Designing a minibinder for a DUF4142 domain-containing protein from Acetobacteraceae

Target sequence: MTVSYLRLCLSAGLLAGLAACNAPDAPPAPALPSVASTYKLTTADAAFIQQIDEMDQTQIAIATLAATHSNSDVIKAFASTVQADHTTNQKAVAKIASDGNLTVAAKIDAADQEHVDSFSHLYGAAFDRMFLRDVVSTRTADLTKAITTAKASGGTADVKTLASDTDKMLTDHTSRAHDLMGDRTISHHAKHKRSR

Starting binder sequence: GAEARRQARIREIRFELRVVNELIRDVDAAARASDGTDAEERRVARRELLRSRRVLRRYLQQSLAQ

All structures and effects on binding described here are computed estimates, and none has been tested by experiment.

1. Does the E48N mutant gain or lose affinity for the target compared with the starting sequence, and why? It is predicted to lose affinity. Glu48, on binder helix 2, hydrogen-bonds to the target's Asn71 and rests against its Tyr123, both in loops. With asparagine there, the binder cannot be placed reliably, so its new contacts are unknown. The edit shortens the side chain and removes a negative charge that may matter at this site. The starting design remains the parent sequence, the best so far, on which the next mutant is built.

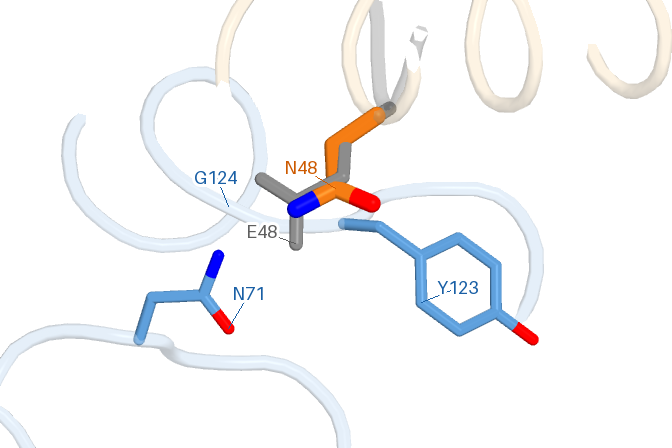
E48N is shown with the old side chain in gray, the new one in orange, and target residues Asn71, Tyr123 and Gly124 in blue. Each close-up shows one of several predicted models, with close polar atoms joined by dashes; the discussion ignores those that don't recur across predictions.

2. Does E16F reduce the binder's affinity for the target? No, it raises the predicted affinity greatly. Glu16, on binder helix 1, hydrogen-bonds to target Ser118, whereas phenylalanine nestles against Ser118, Phe119, Leu122 and Met130. This largely hydrophobic patch probably suits an aromatic ring much better than a carboxylate, which is costly to take out of water. Nearby, binder Arg5 gains contact with target Ala110 and a salt bridge to Glu114, while binder Glu12 trades its salt bridge with target Arg133 for a hydrogen bond to His115. E16F is carried forward.

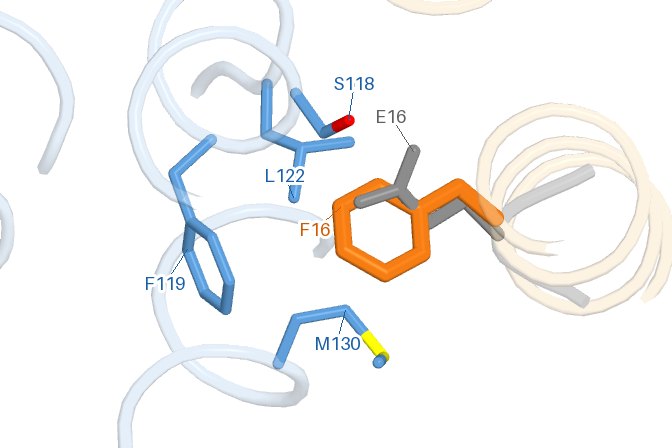
E16F is shown with target residues Ser118, Phe119, Leu122 and Met130.

3. Rank D38G against the parent sequence: which binds the target more strongly? The parent sequence is predicted to be stronger. Position 38 lies in a binder loop, and neither aspartate nor glycine keeps up any contact with the target, so the contacts do not explain the loss. One possibility is that glycine loosens the connection between the helices. Asp38 stays.

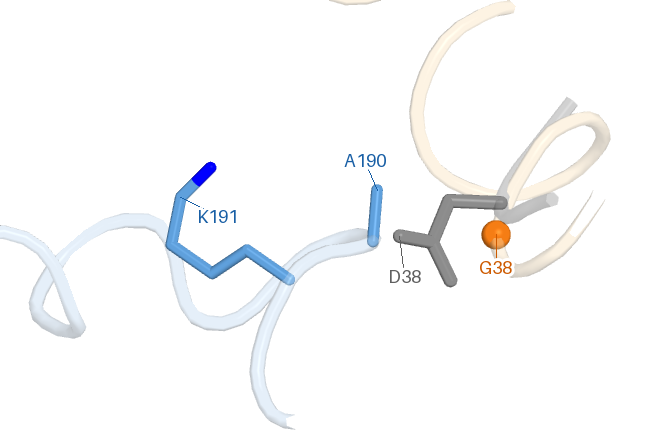
D38G is shown with target residues Ala190 and Lys191.

4. What happens to binding with E48D/Y59V? In the model, it improves by a wide margin. Both edits are on binder helix 2. Asp48 keeps the charge of glutamate on a shorter side chain, along with the hydrogen bond to target Asn71 and the packing against Tyr123 and Gly124. Binder Tyr59 lies against target Asp117 and His121, while the smaller valine meets only His121. Elsewhere, binder Val19 and Leu23 gain contact with target Arg129 and Ala125, respectively, and binder Arg51 gains a hydrogen bond to target Tyr123. Smaller side chains may let the helices settle closer, but neither edit can be credited alone. Both join the parent sequence.

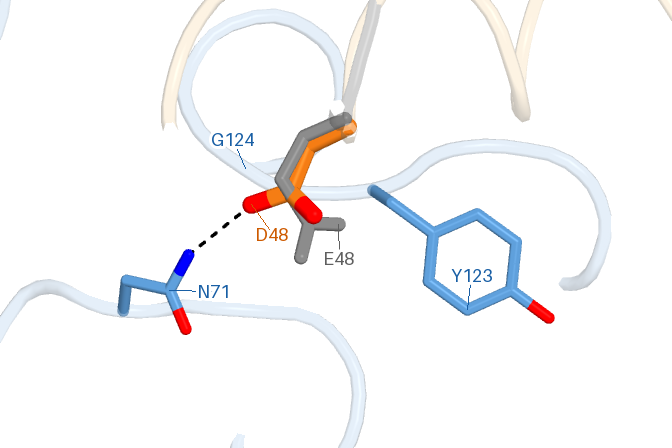
E48D is shown with target residues Asn71, Tyr123 and Gly124.

5. How is binding affected by R51V? Negatively, according to the prediction. Arg51, on binder helix 2, both lies against target Tyr123 and hydrogen-bonds to it. Valine still touches the tyrosine, but its side chain cannot form the bond, and the binder shifts on the target. The reach and polar tip of arginine probably help to position this helix. The edit is dropped.

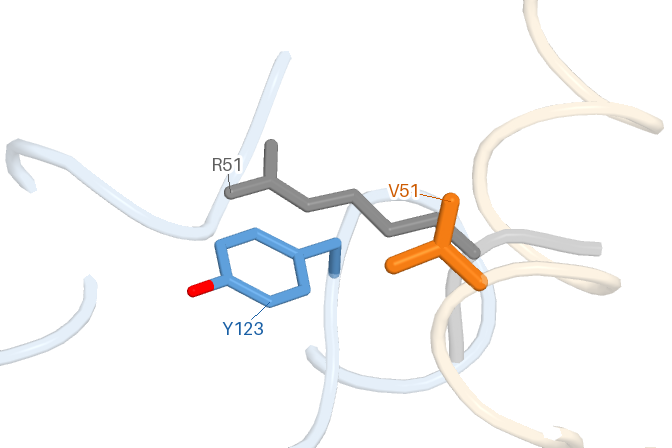
R51V is shown with target residue Tyr123.

6. Would the binder bind better or worse after V19I? Neither; binding is expected to be similar. Val19, on binder helix 1, sits against target Arg129 and Met130, and isoleucine meets the same residues. Both side chains are hydrophobic and beta-branched, and the extra carbon seems to fit without adding anything useful. The parent sequence keeps Val19.

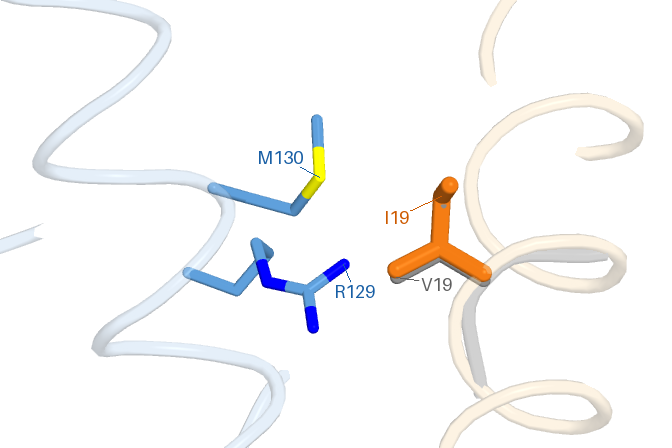
V19I is shown with target residues Arg129 and Met130.

7. Does the S52I mutant gain or lose affinity compared with the parent sequence, and why? It loses a great deal of predicted affinity. Ser52, on binder helix 2, hydrogen-bonds to the backbone of target Tyr123, while the mutant yields no trustworthy bound arrangement. A serine that reaches the target's backbone probably has little room around it, so isoleucine would both remove the hydroxyl and crowd the loop. Ser52 is retained.

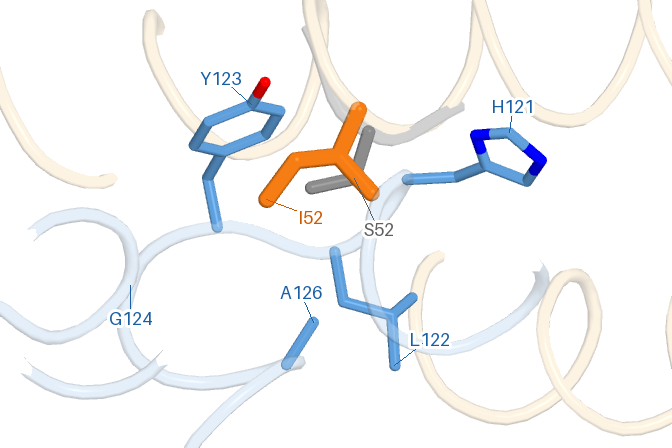
S52I is shown with the mutant laid onto the parent sequence's pose, beside target residues His121, Leu122, Tyr123, Gly124 and Ala126.

8. Does E22G reduce the binder's affinity for the target? Yes, the computed affinity falls sharply. Glu22, on binder helix 1, forms a salt bridge with target Arg129. Glycine makes no lasting contact, and binder Val19 also loses touch with that arginine. The salt bridge need not be the main loss, however: glycine removes the whole side chain and favors a flexible backbone, which may unsettle this stretch of helix. The edit is set aside.

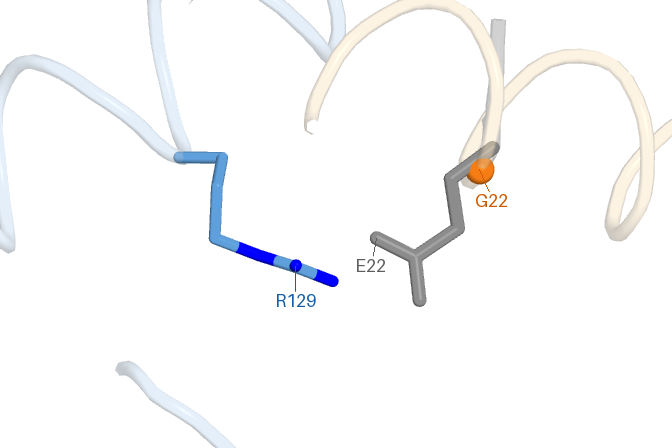
E22G is shown with target residue Arg129.

9. Rank V55G against the parent sequence: which binds more strongly? The mutant appears stronger in the model. Val55, on binder helix 2, leans on target His121, which glycine only grazes, and binder Val19 loses its contact with target Arg129. These changes do not account for a gain. Removing bulk may ease the fit beside the histidine enough to outweigh the usual cost of glycine in a helix. V55G is carried forward.

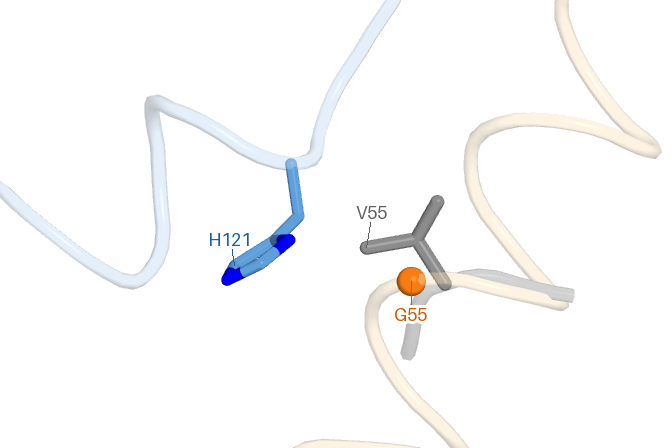
V55G is shown with target residue His121.

10. What happens to binding with V44F? Very little; predicted binding is roughly unchanged. At position 44 on binder helix 2, valine and phenylalanine alike only brush target Asn71. Binder Glu41 picks up a contact with target His189, to no evident benefit. The position seems to lie at the rim of the interface, where a larger ring finds little to cover. Val44 stays.

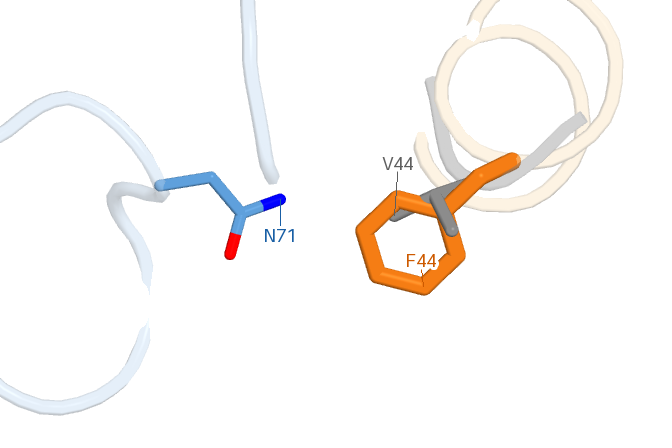
V44F is shown with target residue Asn71.

11. How is binding affected by L23Q/R58L? Hardly at all, by the prediction. On binder helix 1, Leu23 rests on target Ala125 and Ala126; glutamine stays against Ala125 and hydrogen-bonds to the backbone of both. On binder helix 2, Arg58 scarcely reaches target His121, and leucine has no persistent partner. Binder Val19 regains contact with target Arg129. The new hydrogen bonds may make up for lost hydrophobic packing, although the two edits could also offset each other. Neither is kept.

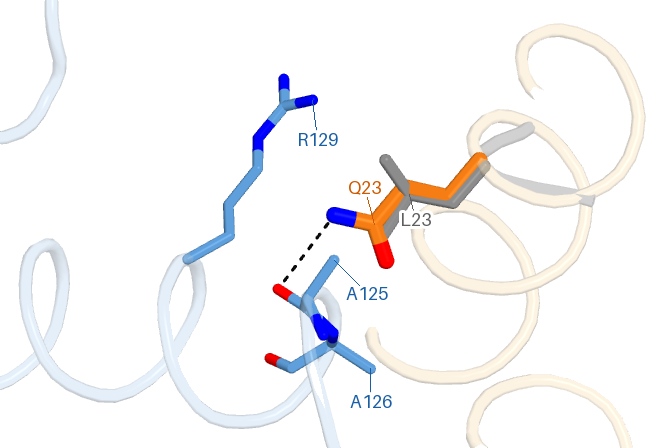
L23Q is shown with target residues Ala125, Ala126 and Arg129.

12. Would the binder bind better or worse after V27T/S52I? Much worse, the model suggests. Binder Ser52 touches target Leu122 and hydrogen-bonds to the backbone of Tyr123, while Val27, on binder helix 1, has no regular contact. The mutant sits differently on the target, with Ile52 against target Gln51 and Thr27 just reaching target Arg7. Since S52I alone causes a large predicted loss in mutant 7, it is the likely cause here, and V27T does not rescue it. Both edits are dropped.

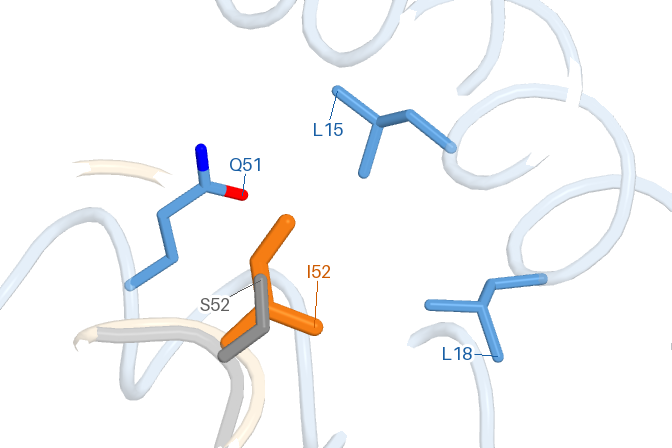
S52I is shown with the old binder laid onto the new pose, beside target residues Leu15, Leu18 and Gln51.

13. Does the F15E mutant gain or lose affinity compared with the parent sequence, and why? Neither; predicted affinity is about the same. Phe15, on binder helix 1, lies across target Met130 and Arg133. Glutamate replaces that packing with a salt bridge to Arg133. The binder also shifts, and its Arg18 comes close to the same positively charged target residue. The new attraction may roughly balance the lost packing and the added repulsion. Phe15 remains.

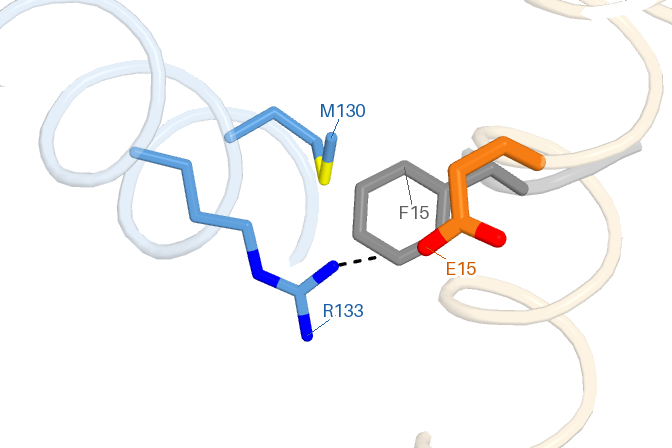
F15E is shown with target residues Met130 and Arg133.

14. Does F15Y reduce the binder's affinity for the target? No, it leaves the computed affinity about where it is. Tyrosine preserves the ring's contacts with target Met130 and Arg133 and adds a hydrogen bond to the arginine. Such a bond may bring little net gain when water can satisfy both partners equally well. The edit is not adopted.

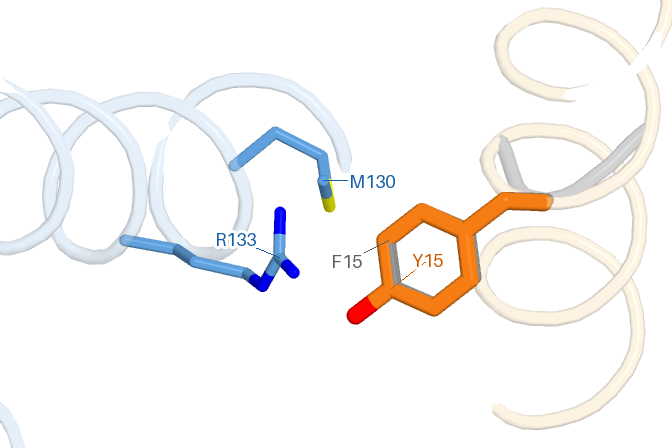
F15Y is shown with target residues Met130 and Arg133.

15. Rank R5K/I13H against the parent sequence: which binds more strongly? The parent sequence is expected to bind more strongly. Both edits are on binder helix 1. Arg5 touches target Ala111 and forms a salt bridge with Glu114, but lysine holds neither contact despite having the same charge. At position 13, histidine replaces isoleucine's packing against target Ser118 with a hydrogen bond. Binder Val19 also regains contact with target Arg129. Losing the arginine's contacts is a plausible cause, but the effects of the two edits cannot be separated. Neither is carried forward.

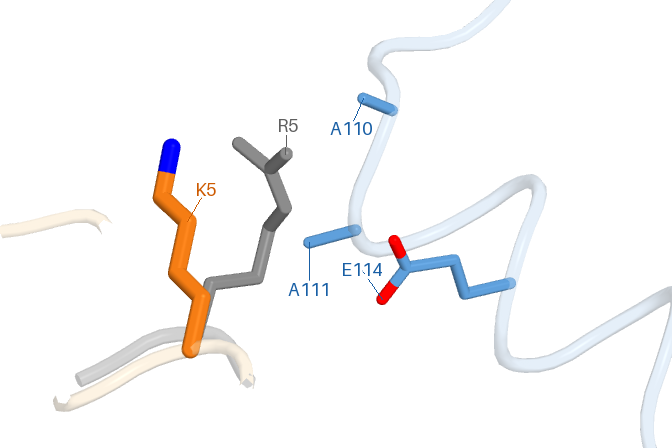
R5K is shown with target residues Ala110, Ala111 and Glu114.

16. What happens to binding with E22M? It stays roughly the same in the model. The salt bridge from binder Glu22 to target Arg129 disappears, and methionine makes only glancing contact there. The bridge therefore looks dispensable. Methionine, like glutamate, is comfortable in a helix, which suggests that the large loss with E22G comes from glycine's flexibility or lack of a side chain. The parent sequence keeps Glu22.

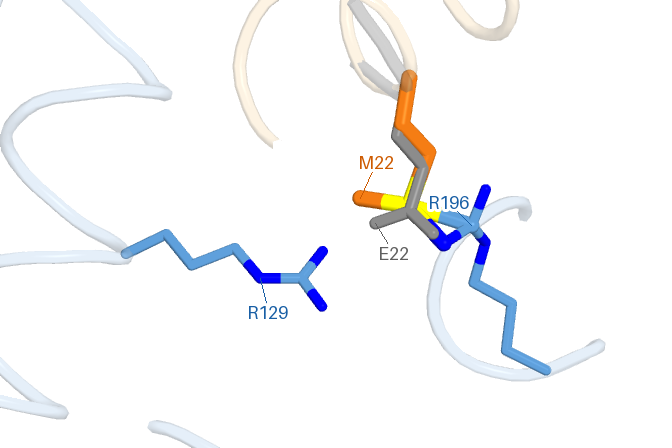
E22M is shown with target residues Arg129 and Arg196.

17. How is binding affected by F15D? Not appreciably, according to the prediction. Like glutamate at this binder position, aspartate gives up the ring's packing against target Met130 and Arg133 for a salt bridge with Arg133. Binder Arg18 again ends up near that like charge. The same balance of gains and losses seems to hold with the shorter acid, and Phe15 stays.

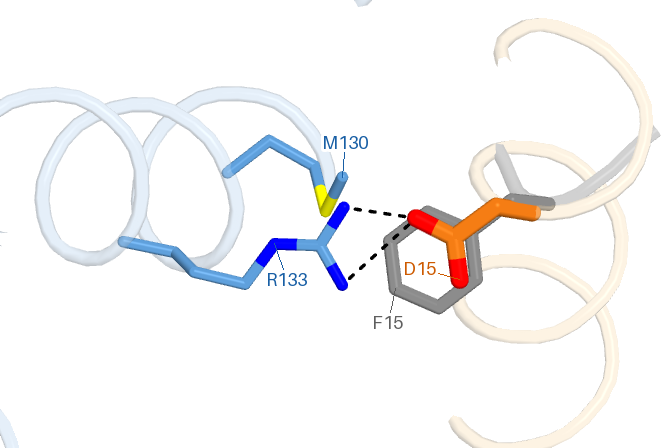
F15D is shown with target residues Met130 and Arg133.

The best design overall carries E16F/E48D/V55G/Y59V and is predicted to bind far more strongly than the starting design, with a confidently modeled interface.

Final binder sequence: GAEARRQARIREIRFFLRVVNELIRDVDAAARASDGTDAEERRVARRDLLRSRRGLRRVLQQSLAQ

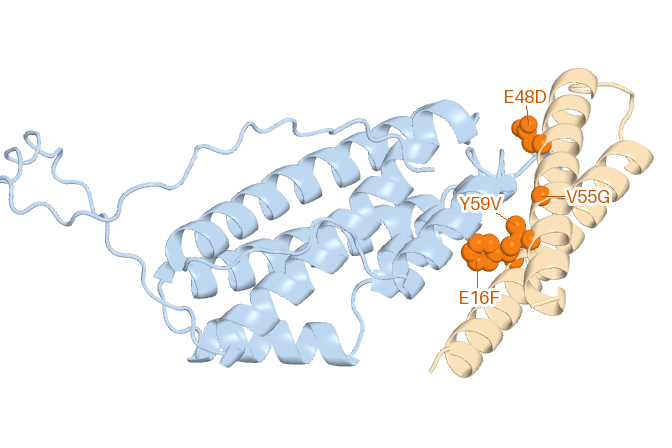
The final complex is shown with the target in pale blue, the binder in pale orange, and the side chains that differ from the start as orange spheres.

The predictions favor a binder whose two helices cover the target from Ala111 to Arg133 and also reach its Asn71. On binder helix 1, the clearest preference is for phenylalanine over glutamate at position 16, facing the target's hydrophobic Phe119, Leu122 and Met130. Binder Val19 and Leu23 extend that packing, and isoleucine serves equally well at 19. Binder Arg5, Arg9 and Glu12 supply polar contacts with target Glu114, His115 and Ser118. Binder position 15 accepts an aromatic or an acidic side chain, and position 22 accepts glutamate or methionine, both good helix formers.

On binder helix 2, the predictions favor compact side chains along the target's His121 to Gly124 stretch: serine at 52 to bond with the backbone, glycine at 55, and aspartate at 48 together with valine at 59, a pair assessed only in combination. The long Arg51 is preferred to valine beside target Tyr123, while binder Leu49 and Leu56 provide hydrophobic contact with target Ala126, His121 and Leu122.

The binder edits most disfavored are bulky isoleucine at 52 and glycine at 22. Predicted binding also suffers with neutral asparagine at 48, valine at 51, the R5K/I13H pair, and glycine at loop position 38, even though that position has no steady hold on the target.